The target is an N-acetyltransferase from Bradyrhizobium, or possibly one domain of it. The site in question lies mainly along two helical stretches, one in the middle of the chain and one near its end, together with nearby loops. The binder is a 64-residue minibinder.

The target's sequence: MTQRRIIYGESADMCRWAAATIGAGGGFSSDAHAIGMEVDGEIVAVTVWNCFETHNCLMSIASDGSKRWMTREFLFRSFAYPYIQLGLPRTTTKSDERNLPSIRLAHHLGYREEGRLRKAAPGGRGDIVFGMLKEECRWIDRRFAEIAAKAEREVQNG

The starting binder: MNNEVDKKDVEKPGQIIEVDGKPYRIVRIVAKAPKSEFSDPPPAVVVAEDEDGKRHVFLLFLRD

Every structure and every change in binding described here comes from computation, and none has been measured. Each step makes one or more replacements in the current lead, the best design so far, and is judged against it. The starting binder has no reliably predicted position on the target, so at first there are no contacts to describe.

What does Glu4Lys, a charge reversal in the binder's first strand, do to complex formation? Formation is predicted to be disfavoured. The variant has no reliable placement either, so contacts offer no explanation, and Glu4 stays.

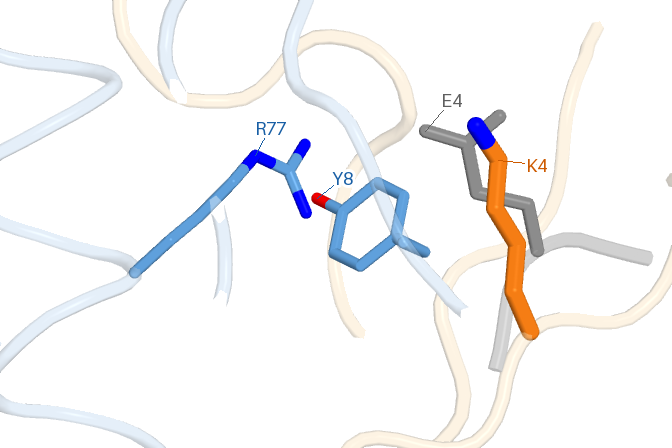
Glu4Lys near the target's Tyr8 and Arg77, with the old side chain in gray, the new one in orange and target residues in blue. These views use one predicted model apiece and draw its polar contacts as dashes; only those that persist from model to model count as bonds in the text.

Is complex formation favoured or disfavoured by Met1Gln, which makes the binder's first residue polar? Disfavoured, according to the prediction. The binder's position remains uncertain, leaving the cause unclear, and Met1 stays.

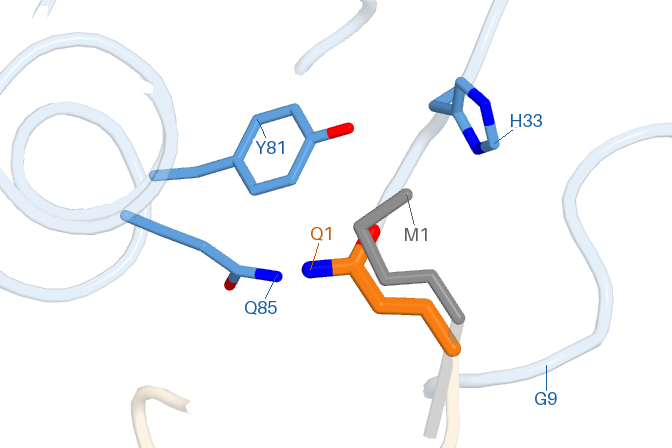
Met1Gln with the target's Gly9, His33, Tyr81 and Gln85.

Is Arg28Asp + Val30Ala + Glu37Leu expected to increase affinity? The first two lie in the binder's third strand and the last in the following loop. No, a decrease is expected. With three replacements and no settled complex, none can be singled out, and all are dropped.

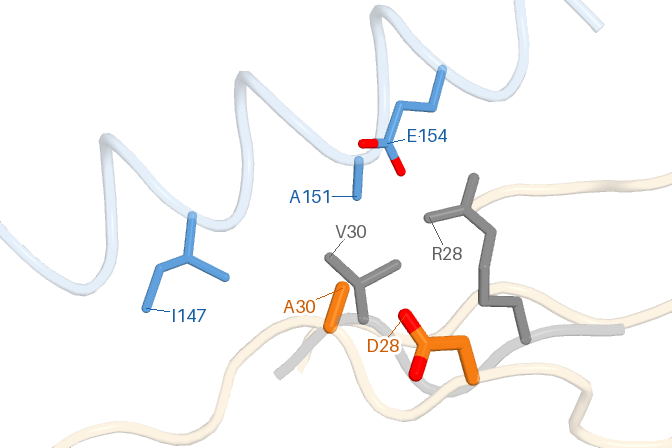
Val30Ala and Arg28Asp with the target's Ile147, Ala151 and Glu154.

Does the binder bind better with Arg28Lys + Phe38Leu + Leu59Arg? These keep a positive charge in the third strand, remove a ring from the loop and put a charge in the fifth strand. No, it is predicted to bind worse. Again there is no dependable structure to interpret, and the starting binder remains the current lead.

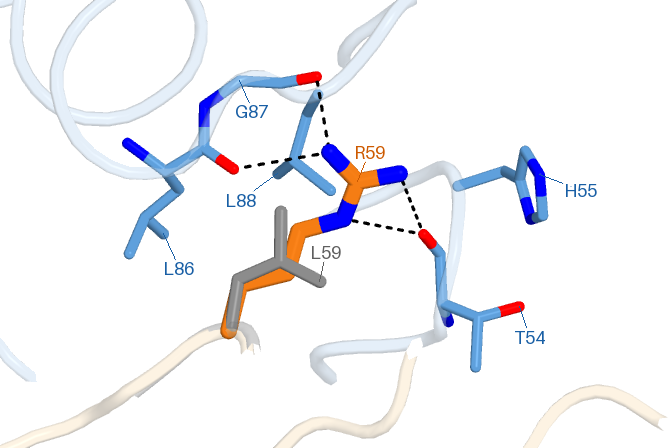
Leu59Arg with the target's Thr54, His55, Leu86, Gly87 and Leu88, the old binder laid onto the new pose.

How does Val45Ile, which adds one carbon to a side chain in the fourth strand, affect complex formation? Formation is predicted to be favoured, and the binder now takes up a well-defined position. Ile45 rests against the target's Phe144 and Ala148. The longer side chain probably fills out this hydrophobic patch of helix better than valine can. This design becomes the current lead.

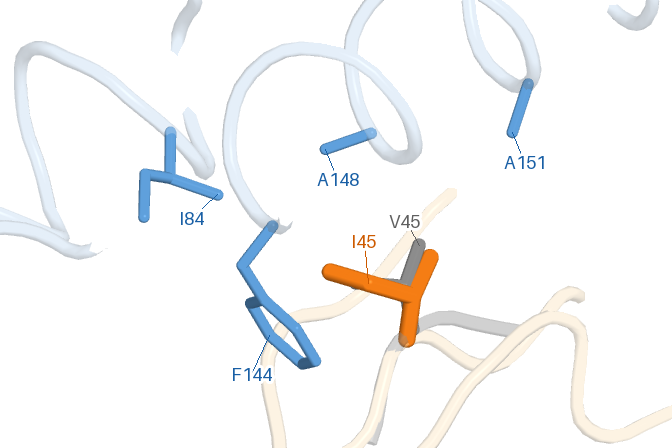
Val45Ile with the target's Ile84, Phe144, Ala148 and Ala151.

Does Phe61Glu favour or disfavour the complex? In the current lead, this fifth-strand ring lies against the target's Phe76 and Arg77. The complex is predicted to be strongly disfavoured, and the defined placement is lost. Glutamate could in principle pair with arginine, but the ring's broad nonpolar surface seems to matter much more. Phe61 stays.

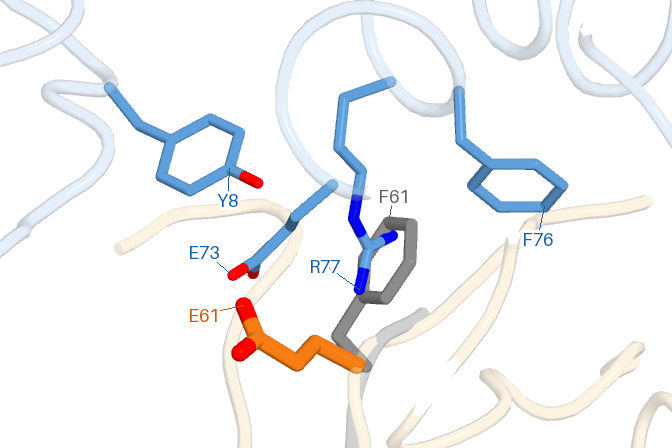
Phe61Glu with the target's Tyr8, Glu73, Phe76 and Arg77.

Should Glu4Arg raise affinity? Glu4 touches the target's Tyr8 and forms a salt bridge with Arg77, though it also sits near the like-charged Glu73. No, affinity is expected to fall, and the binder's position becomes uncertain again. Trading the salt bridge for repulsion from Arg77 is a likely cause, consistent with the earlier result for lysine. Glu4 is kept.

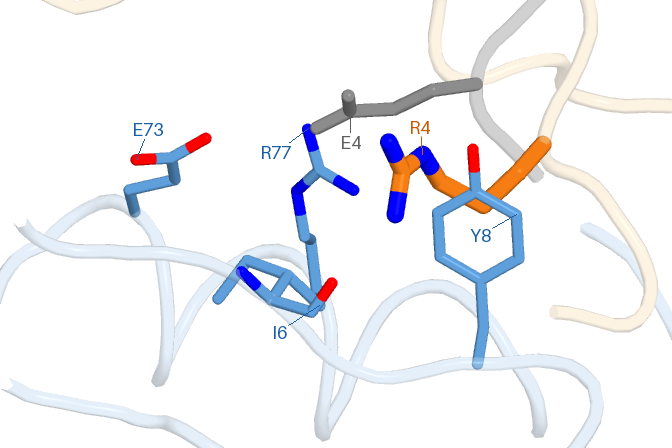
Glu4Arg with the target's Ile6, Tyr8, Glu73 and Arg77, the variant laid onto the earlier design's pose.

Is binding better with Ala31Leu, at a third-strand position touching the target's Phe144 and Ile147? No, it is predicted to be about the same. Leucine meets the same two residues. Elsewhere, the binder's Ile45 reaches Ile147, while its Met1 and Leu59 lose the target's His33 and Ala80. There appears to be room for a larger side chain but little benefit, so Ala31 stays.

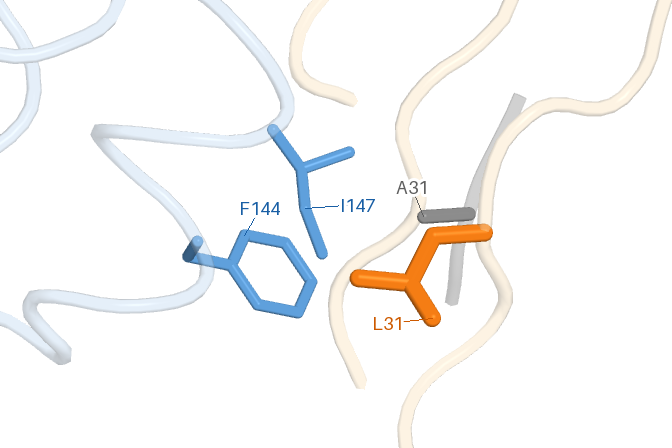
Ala31Leu with the target's Phe144 and Ile147.

What happens to complex formation with Pro34Glu, at the end of the third strand, where proline makes no lasting contact with the target? Formation is predicted to be strongly favoured. Glu34 makes no lasting contact either, but the binder's Phe38 now nestles against the target's Trp139 and Ile140. Met1 moves from the target's His33 to Gln85, and Leu59 loses Ala80. Removing proline's backbone constraint may let the following loop seat its aromatic ring better. This becomes the current lead.

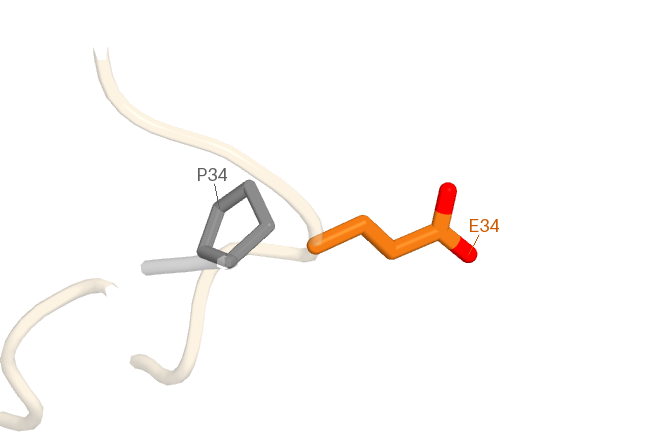
Pro34Glu, with no target residue close enough to be drawn.

Is the complex favoured or disfavoured by Met1Leu, where methionine leans on the target's Gln85? The prediction is that it is disfavoured. Leucine still touches Gln85, but the binder's Ile45 loses the target's Ile147, and Glu4 comes against Arg77 and close to the like-charged Glu73. Since glutamine also fared worse, methionine's combination of flexibility and nonpolar character may suit this spot. It is retained.

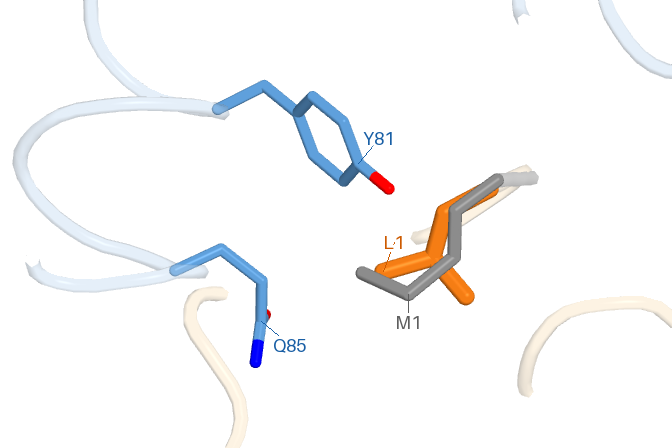
Met1Leu with the target's Tyr81 and Gln85.

Is an increase in affinity expected from Phe58Leu, at a fifth-strand position that only grazes the target's Gln85? No, a decrease is expected. Leucine grazes Gln85 too, while the binder's Ile45 loses contact with the target's Ile147. The effect may be indirect, with the ring helping to support the binder's own sheet. Phe58 stays.

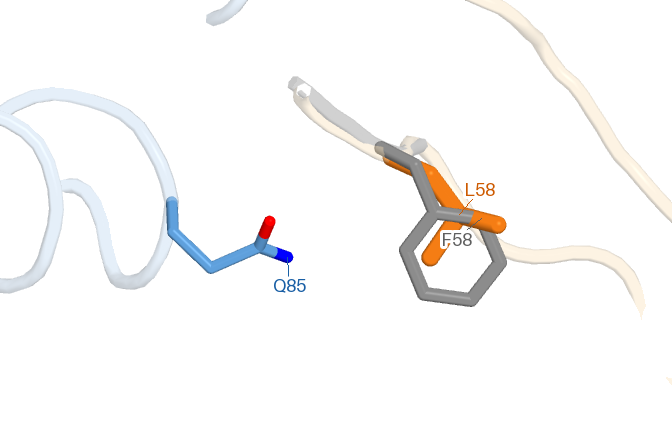
Phe58Leu with the target's Gln85.

Does Asn2Glu + Pro43Leu + Val47Glu give better binding? Asn2, in the opening loop, touches the target's Tyr8. In the fourth strand, Pro43 meets the target's Phe76 and Phe144, and Val47 meets its Val155. No, binding is predicted to be far worse, with no trustworthy placement left. Putting a charge against nonpolar Val155 is a plausible cause, but this step cannot separate the three. The set is discarded.

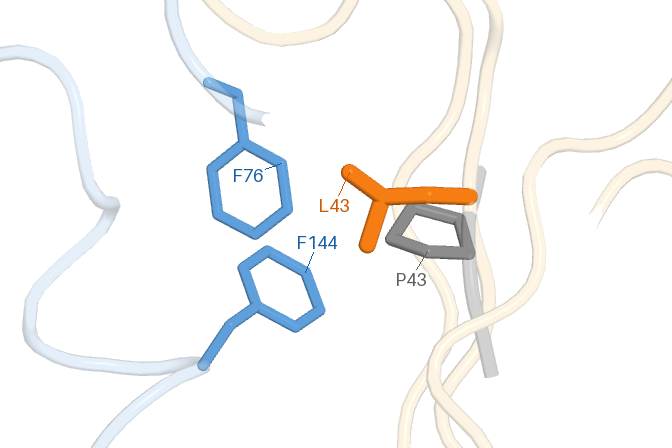
Pro43Leu with the target's Phe76 and Phe144.

What is the effect of Phe58Trp, a larger ring where phenylalanine just brushes the target's Gln85? Complex formation is predicted to be essentially unaffected. Tryptophan makes fuller contact with Gln85 to no evident advantage. Set beside the leucine result, this suggests that an aromatic ring matters more here than extra contact. The current lead is unchanged.

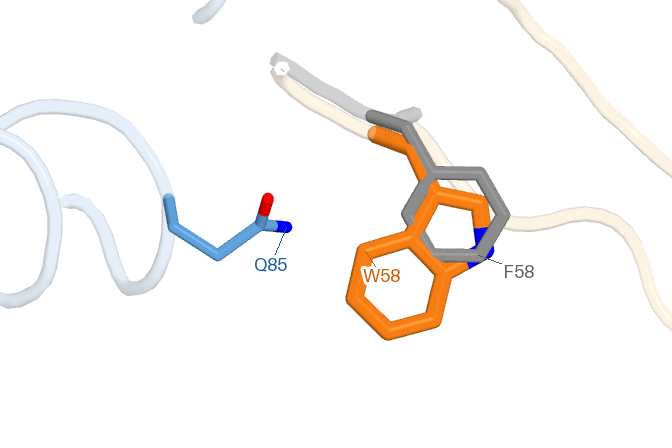
Phe58Trp with the target's Gln85.

Does Val27Glu + Pro41Thr + Pro43Leu favour or disfavour complex formation? Val27 in the third strand and Pro41 in the loop have no persistent target contacts, while Pro43 touches the target's Phe76 and Phe144. Formation is predicted to be favoured, and all three are carried forward.

Glu27 stays clear of the target, Thr41 lightly touches its Glu73 and Arg77, and Leu43 keeps only Phe144. In the binder's loop, Phe38 gains the target's Arg72, and Glu37 makes a backbone hydrogen bond to Asp141 despite their like charges. The binder's Val30 loses Ala151. Removing two more prolines may help the loop settle, though no single replacement can take the credit. Leu43 is evidently acceptable in this setting, which shifts suspicion for the earlier loss toward Asn2Glu or Val47Glu.

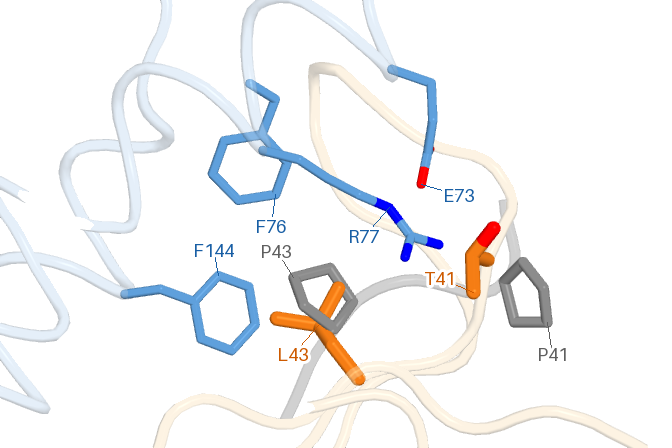
Pro43Leu and Pro41Thr with the target's Glu73, Phe76, Arg77 and Phe144.

Would Asn2Asp, where asparagine touches the target's Tyr8, increase affinity? No real change is expected. Aspartate has nearly the same shape and keeps the contact. This tolerance of an acid at position 2 makes Val47Glu the likelier source of the earlier loss, although it is never tested alone. Asn2 stays.

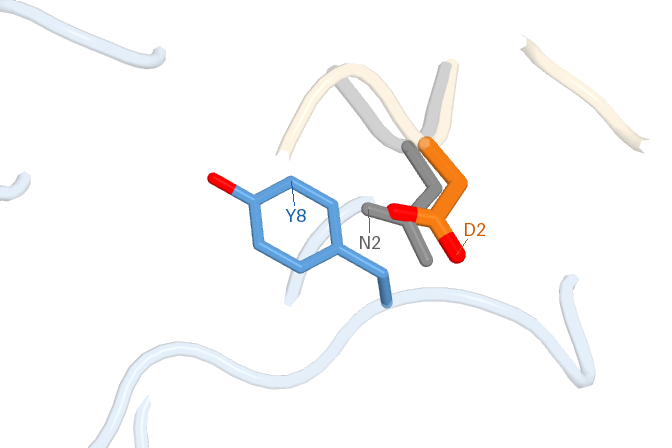
Asn2Asp with the target's Tyr8.

Does the binder do better with Glu37Pro? Glu37 makes backbone hydrogen bonds to the target's Arg72 and Asp141, with its charge close to that of Asp141. No, predicted binding is about the same. Proline keeps the bond to Arg72 and sheds both the bond and the repulsion at Asp141. The binder's Asp40 and Thr41 gain hydrogen bonds to the target's Glu73 and Arg77, while Phe38 loses its contact with Arg72 and its backbone bond to Glu73. Gains and losses seem to cancel, and Glu37 remains.

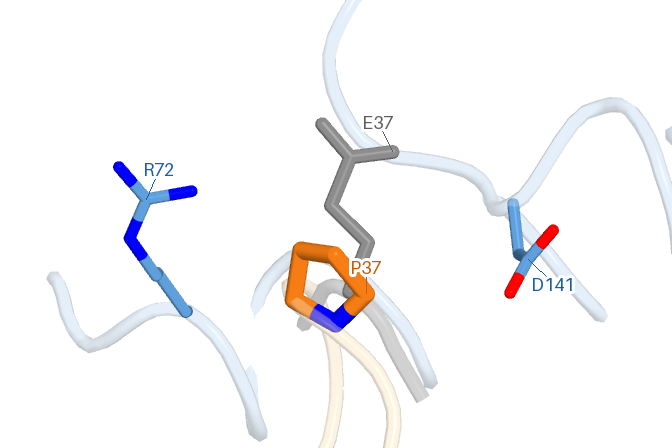
Glu37Pro with the target's Arg72 and Asp141.

How does complex formation respond to Leu59Val? This fifth-strand leucine rests on the target's Ile84, and its backbone hydrogen-bonds to Gln85. Formation is predicted to be strongly disfavoured. Valine still touches Ile84, but the binder's positions 57 and 59 both lose their backbone bonds to Gln85. Met1 leaves Gln85 for a backbone bond with the target's Ala34, and Phe58 presses closer to Gln85. The shorter side chain probably makes the strand shift to keep its packing, at the cost of those hydrogen bonds. Leu59 stays.

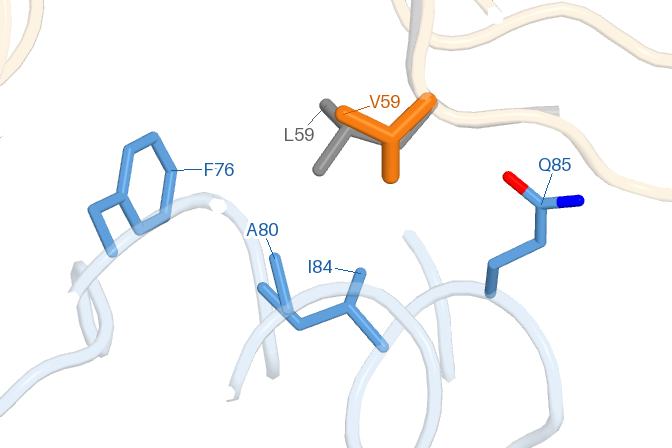
Leu59Val with the target's Phe76, Ala80, Ile84 and Gln85.

Is the complex favoured or disfavoured by Phe58Tyr, which adds a hydroxyl to the ring skimming the target's Gln85? Neither, as it is predicted to form about as well. Tyrosine sits more fully against Gln85, and the binder's Glu37 loses both its bond and its repulsion with the target's Asp141. All three aromatic residues appear to serve here, and Phe58 is kept.

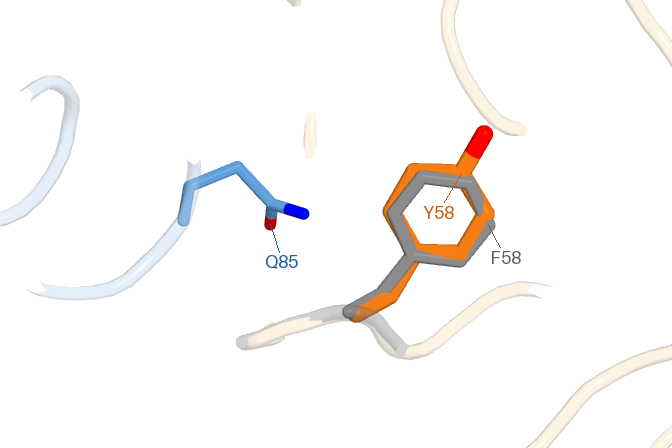
Phe58Tyr with the target's Gln85.

Is Arg28Glu expected to increase affinity, at a position where arginine forms a salt bridge with the target's Glu154? No, little change is expected. The salt bridge disappears and Glu28 has no regular partner on the target. The pair probably contributes little because water competes well for charges at the rim of an interface. Arg28 stays.

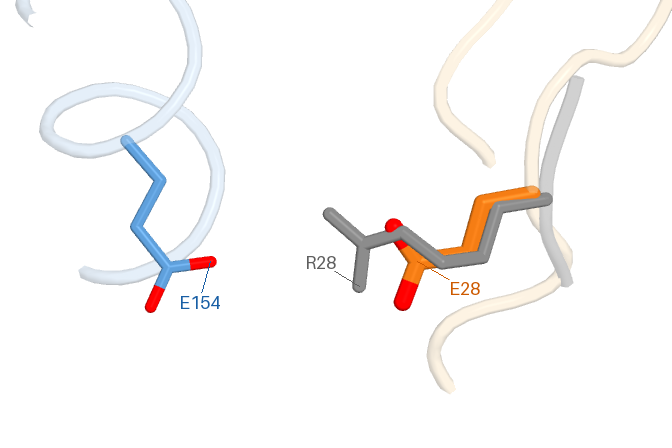
Arg28Glu with the target's Glu154.

The best design overall carries Val27Glu + Pro34Glu + Pro41Thr + Pro43Leu + Val45Ile. It is predicted to bind far better than the starting binder, with a confidently modelled interface.

Its sequence: MNNEVDKKDVEKPGQIIEVDGKPYRIERIVAKAEKSEFSDTPLAIVVAEDEDGKRHVFLLFLRD

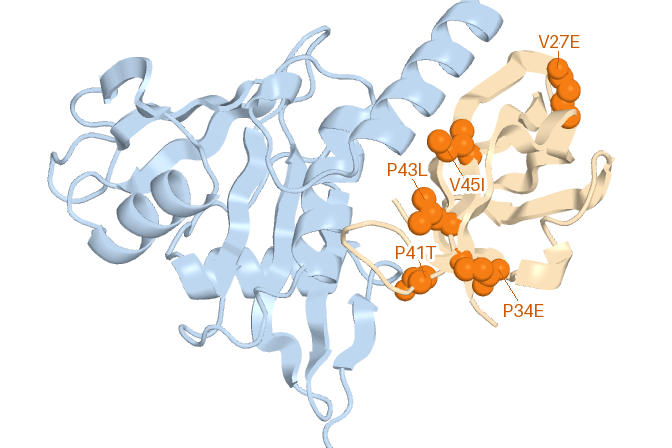
The final complex, with the target in pale blue, the binder in pale orange and the side chains that differ from the start as orange spheres.

What does this target want from a binder? The predictions favour nonpolar cover for its two helices. That means isoleucine at binder position 45 against the target's Phe144, Ile147 and Ala148, phenylalanine at 61 against Phe76 and Arg77, and leucine at 59 against Ile84, with the backbone at 57 and 59 bonded to Gln85. The binder's Phe38 also lies among the target's Arg72, Phe76, Trp139 and Ile140, though it is never replaced on its own. The loop carrying it fares better with glutamate than proline at 34, and with Thr41 and Leu43 when they arrive together with Glu27.

Around that core, the predictions favour glutamate at binder position 4 to meet the target's Arg77, methionine at 1 and an aromatic ring at 58. Positions 2, 28, 31 and 37 tolerate the single replacements tried, with no predicted gain. The changes to avoid are a positive charge at 4, an acid at 61, a shortened side chain at 59 and, less certainly, a charge at 47 facing the target's Val155.